# Recognition of SpoVG by a designed minibinder

The target is the putative septation protein SpoVG from Oscillospiraceae.

Target sequence: MATKKANNASQSKIPVSAKIDRMIERENATVKAYASVNIGGAFVIKDIAVVDGQKGMFARMPFRSYKTGSGETKYSDIAFALTDEARQSLNDAVLGAYREAMEESEDELPDEYESPAQKM

Starting binder sequence: DSIEDIIDMFWGELSDKQMIFLSSKGMKIFWKLVQLMRKLGGSLSKKDEKILRKEFRKNYGISDEIFNIMVKYAEKILNQ

All structures and binding effects described here are computed, and it would take experiments to confirm them.

## The binder's central loop and first helix

The first design carries S24G, in the loop between the binder's second and third helices, and comes out behind the starting design in the prediction. Ser24 lies against the target's Asp84 and hydrogen bonds to it, whereas the glycine version cannot be placed reliably on the target. Losing that hydroxyl may remove an anchor. The starting design remains the baseline, the best design so far, on which each edit is made.

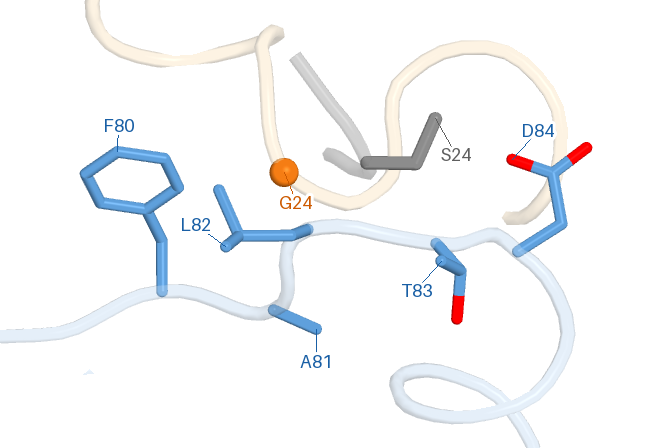
S24G laid onto the earlier pose, with the old side chain in gray, the new residue in orange and target residues Phe80 to Asp84 in blue. Only one of the repeated predictions is pictured each time, with dashes for its possible hydrogen bonds; the text goes by what most predictions agree on, which may be fewer bonds.

D8N, in the first helix, is expected to enhance affinity. Asp8 touches the target's Val51 and forms a salt bridge with Arg60; the neutral Asn8 rests against both and hydrogen bonds to the arginine. Elsewhere, the binder's Trp11 meets Arg60 and its Asp16 pairs with target Arg87, while its Ile3 leaves target Tyr75 and its Gly12 loses a backbone hydrogen bond to target Lys55. This resettling seems to outweigh the lost charge pair, and D8N joins the baseline.

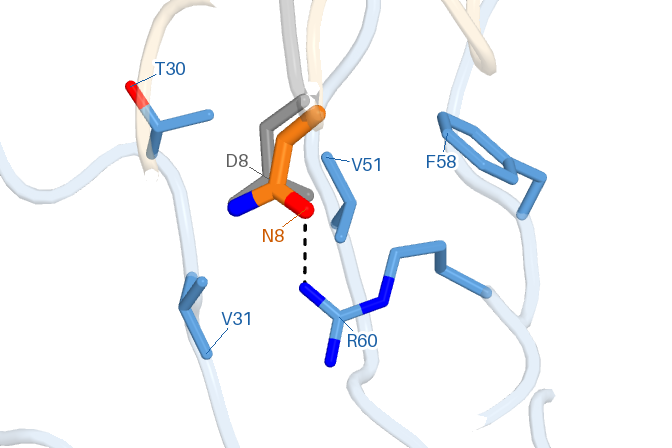
D8N beside target residues Val51, Phe58 and Arg60.

With S24M, predicted affinity falls sharply. In the current baseline, Ser24 sits against the target's Phe80. Methionine might seem a good partner for an aromatic ring, but no dependable binding arrangement emerges, which suggests that the loop lacks room for a long side chain.

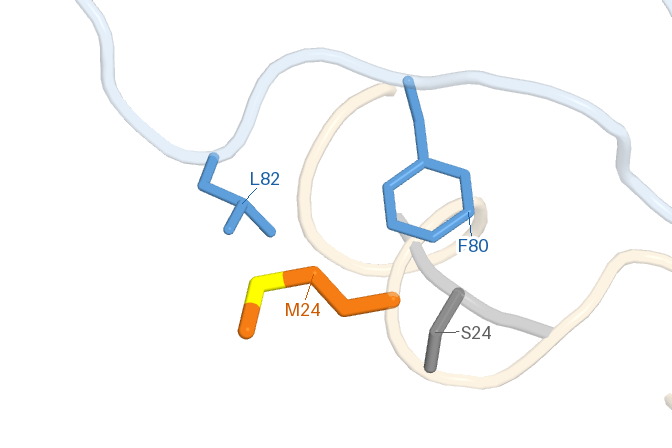
S24M laid onto the earlier pose, near target Phe80 and Leu82.

S24G, now made alongside Asn8, is predicted to boost binding greatly. Gly24 only grazes the target's Asp77 and Phe80, but its neighbors in the binder gain hydrogen bonds: Ser23 leaves Phe80 and bonds to the backbone of target Ala81, and the Lys25 backbone bonds to Asp77. Glycine's conformational freedom may let the loop settle more closely. Since the same edit came out behind with Asp8 present, its benefit appears to depend on the fit that D8N brings. Both edits are carried forward.

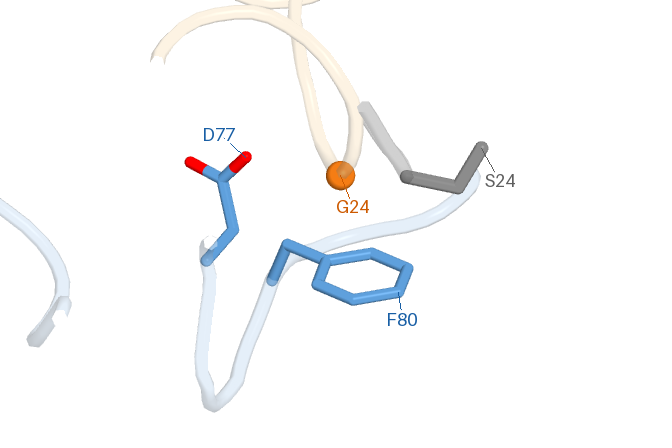
S24G with target residues Asp77 and Phe80.

Next along the loop, K25Y gives what is expected to be a much weaker binder. The backbone hydrogen bond to target Asp77 disappears, leaving only a glancing contact. Tyrosine has the same backbone groups as lysine, so its bulky ring, or the loss of positive charge near an aspartate, presumably shifts the loop.

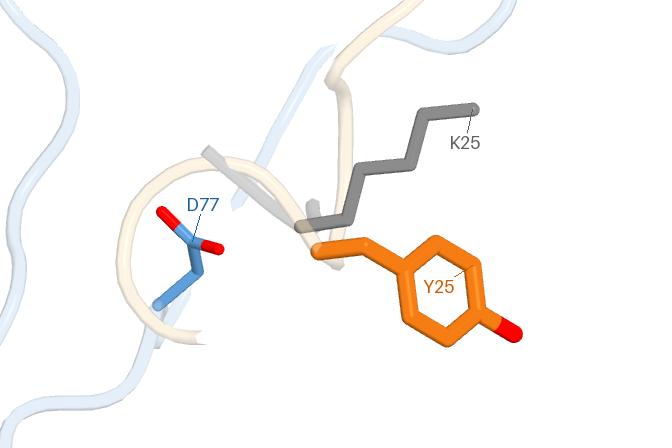
K25Y next to the target's Asp77.

The loop edit S23L comes out far behind the baseline in the prediction. Ser23 hydrogen bonds to the backbone of target Ala81, and with leucine the binder finds no convincing placement. A branched hydrocarbon cannot replace a hydroxyl's bond and may also crowd the site.

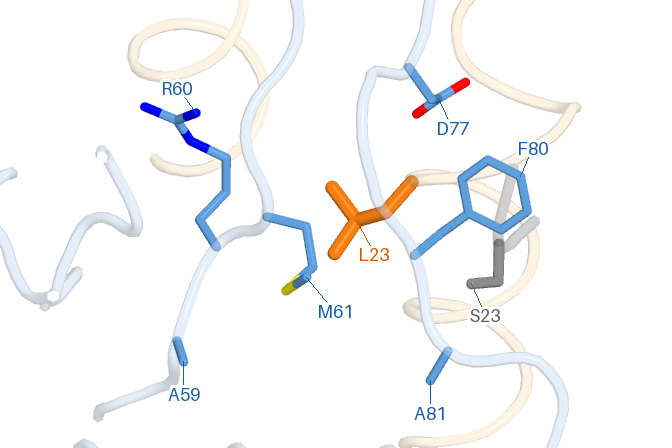
S23L laid onto the earlier pose, among target residues including Met61, Asp77, Phe80 and Ala81.

## The third helix and the target strand around Tyr75

M27Y, near the start of the binder's third helix, is expected to reduce affinity severely. Met27 nestles among the target's Phe63, Tyr75, Ser76 and Asp77, and its backbone hydrogen bonds to Asp77. The tyrosine design has no well-defined bound position. A flexible methionine probably follows this surface in a way that a rigid ring cannot.

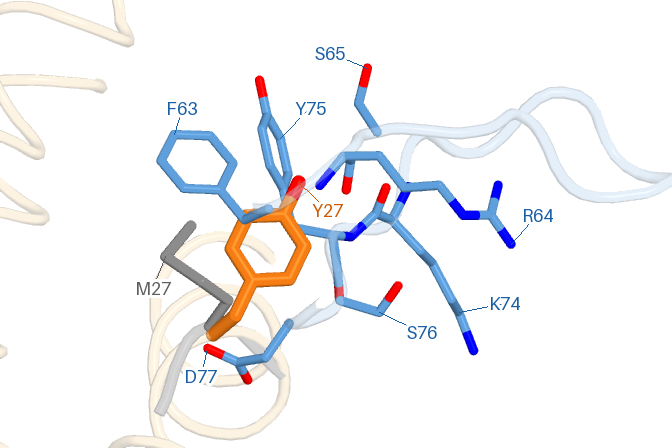
M27Y laid onto the earlier pose, by target Phe63, Tyr75, Ser76 and Asp77.

One helical turn along, W31F makes predicted affinity rise. Trp31 leans on the target's Tyr75 and hydrogen bonds to the backbone of Thr73; Phe31 keeps only the aromatic contact. The contacts alone do not explain the gain, though the smaller ring may fit more comfortably. W31F enters the baseline.

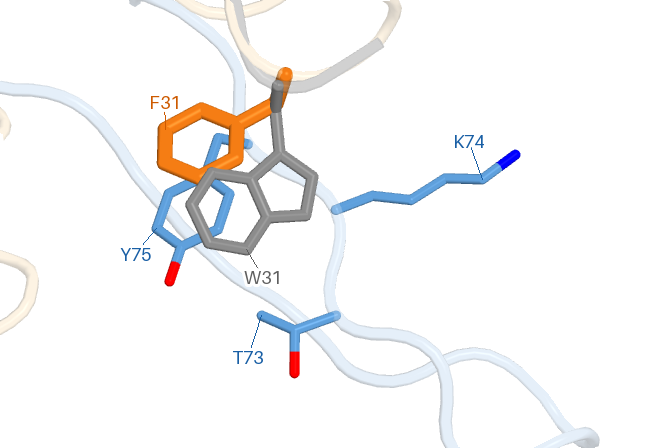
W31F alongside target Thr73, Lys74 and Tyr75.

## Polar contacts around the interface

E4Y, in the first helix, is predicted to diminish binding substantially. Glu4 hydrogen bonds to the target's Tyr34 and forms a salt bridge with Arg60. Tyr4 gives up both and touches the target's terminal Met120 instead. The binder's Gly12 regains its backbone bond to target Lys55, but this apparently cannot make up for the missing carboxylate.

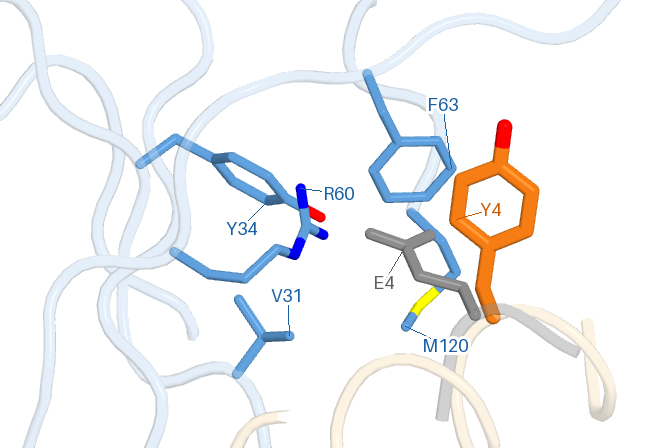
E4Y with target residues including Tyr34, Arg60 and Met120.

Predicted affinity falls with D16N, in the second helix. Asp16 forms a salt bridge with the target's Arg87 and a hydrogen bond with Gln88, while Asn16 holds no lasting contact. The binder's Met19 also loses touch with Arg87, and its Ile20 with target Ala81 and Thr83, although the Gly12 bond returns. Unlike at position 8, the negative charge here seems to help seat the helix.

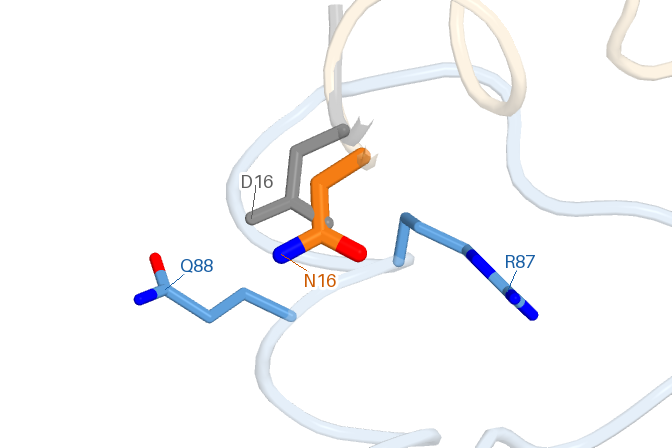
D16N facing target Arg87 and Gln88.

Back in the loop, the S23G design is expected to be a far weaker binder. Gly23 merely brushes the target's Asp77 and Phe80, the hydrogen bond to Ala81 is gone, and binder Met19 parts from target Arg87. Taken with S23L, this suggests that position 23 needs serine's hydroxyl, and that small size alone is insufficient.

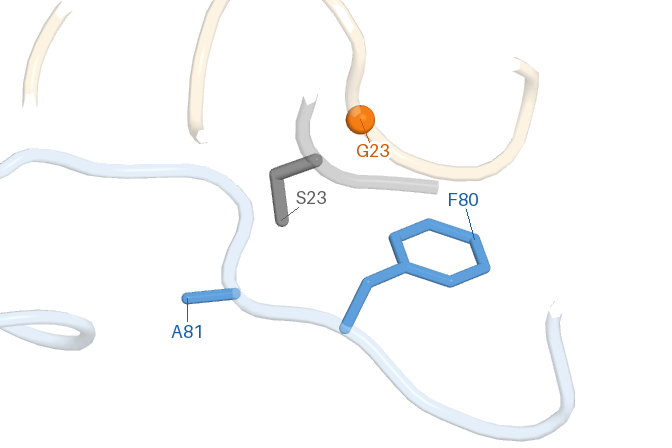
S23G near target Phe80 and Ala81.

E13D shortens a side chain in the first helix and comes out behind in the prediction. Both residues hydrogen bond through their backbone to the target's Lys55, and the binder's Gly12 adds its own bond to that lysine. These contacts offer no explanation for the decline.

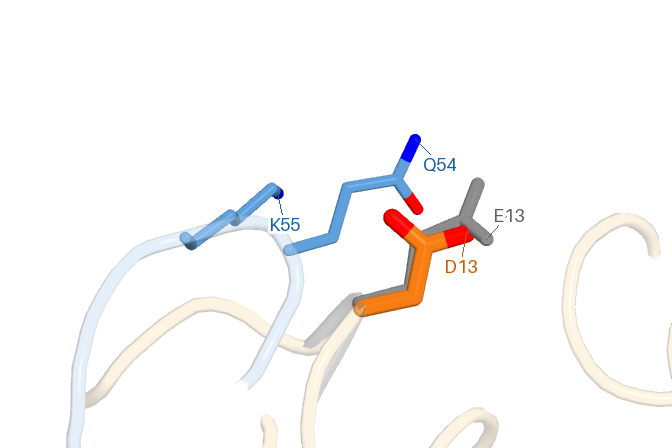
E13D beside target Gln54 and Lys55.

The same shortening earlier in that helix, E4D, is expected to reduce affinity. Asp4 retains the salt bridge with target Arg60 but lacks the hydrogen bond to Tyr34. The penalty is smaller than for E4Y, consistent with glutamate contributing both charge and reach.

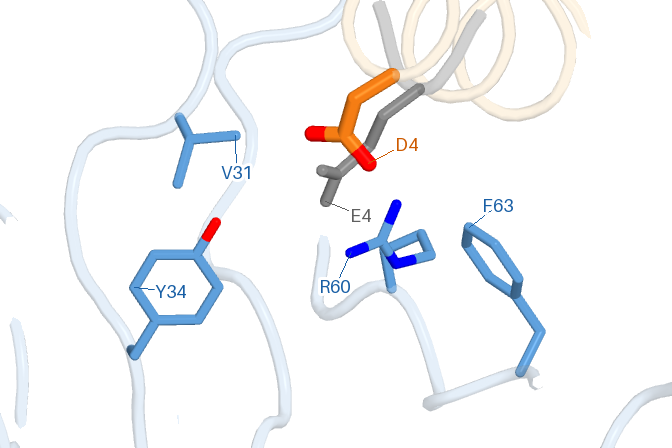
E4D with target Val31, Tyr34, Arg60 and Phe63.

With Q35L, in the third helix, predicted affinity drops steeply. Gln35 lies along the target's Glu72 and hydrogen bonds to it, whereas leucine hardly reaches it. Distant contacts go too: binder Trp11 with target Arg60, and binder Asp16 and Met19 with target Arg87. The amide, a natural partner for a carboxylate, may help keep the whole binder aligned.

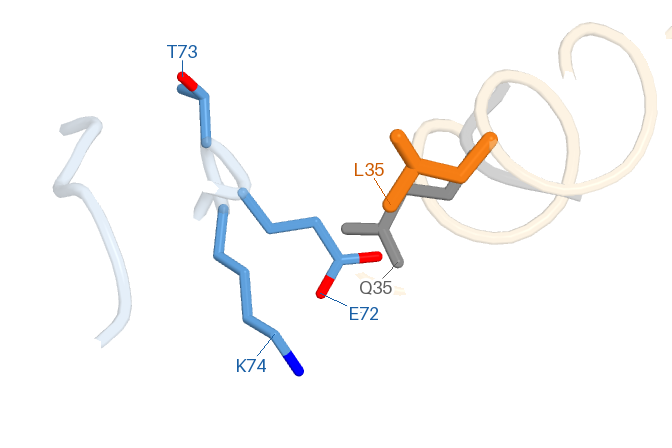
Q35L next to target Glu72, Thr73 and Lys74.

## Positions behind the contact surface

L22D, in the second helix, is predicted to diminish binding greatly. Leu22 has no persistent contact with the target, yet the aspartate design cannot be positioned with confidence. Lost direct contacts cannot account for this; a charge in place of a hydrophobic side chain may disturb the binder's fold just before the loop.

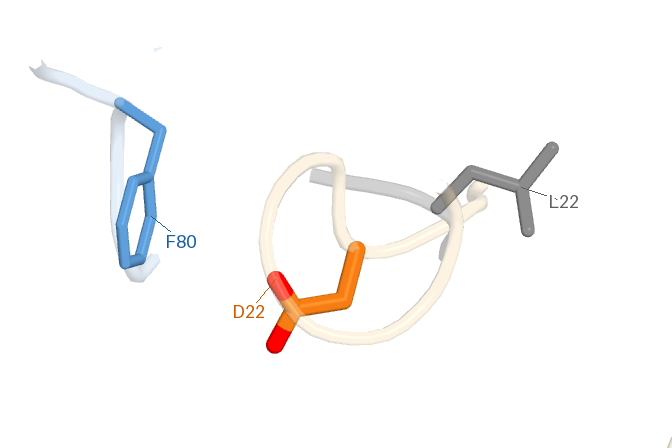
L22D shown with the target's Phe80.

Y73L, in the binder's fifth helix, comes out far behind in the prediction. Tyr73 only skims the target's Gln54, but with leucine the binding arrangement becomes uncertain. So faint a contact hardly explains the loss, and the ring may instead support the binder's own structure.

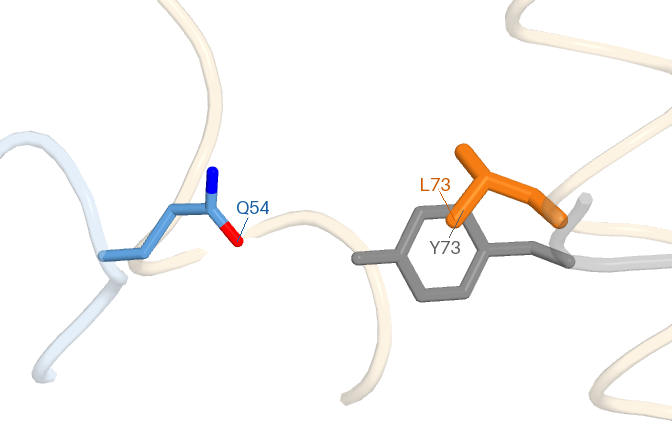
Y73L laid onto the earlier pose, near target Gln54.

## The interface as a whole

The best design combines D8N, S24G and W31F. It has a confidently modelled interface and is expected to be a much stronger binder than the starting design.

Final binder sequence: DSIEDIINMFWGELSDKQMIFLSGKGMKIFFKLVQLMRKLGGSLSKKDEKILRKEFRKNYGISDEIFNIMVKYAEKILNQ

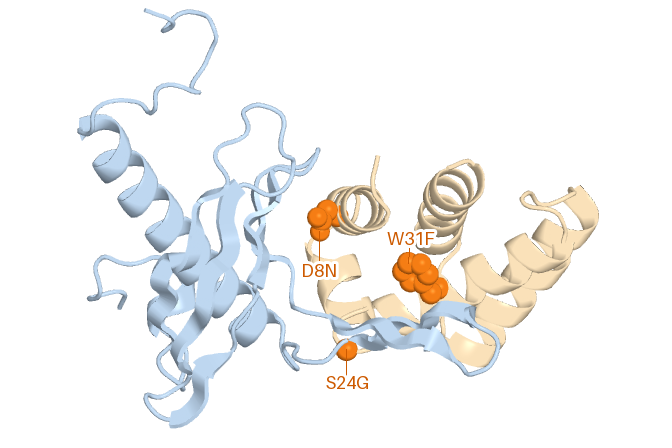
The final complex, with the target in pale blue, the binder in pale orange and the side chains changed from the start as orange spheres.

The predictions favor a binder that covers the target's aromatic residues with nonpolar side chains: Trp11 and Met19 on target Phe58, Ile7 and the flexible Met27 on target Phe63, and Met27 and Phe31 on target Tyr75. The binder's Ile20 covers the surface around target Ala81 and Arg87.

Around these contacts, they favor closely matched polar groups: glutamate at binder position 4 for target Tyr34 and Arg60, asparagine at 8 for Arg60, aspartate at 16 for Arg87 and Gln88, and glutamine at 35 for Glu72. In the loop they prefer Ser23, Lys25 and, once Asn8 is present, Gly24, a combination that hydrogen bonds to target Ala81 and Asp77.

They disfavor bulky replacements at binder positions 23 to 25, tyrosine at 27, loss of the Ser23 hydroxyl, shorter acids at 4 and 13, and removal of the charges at 4 and 16 or the amide at 35. They also favor keeping the binder's Leu22 and Tyr73, although these make little or no contact with the target.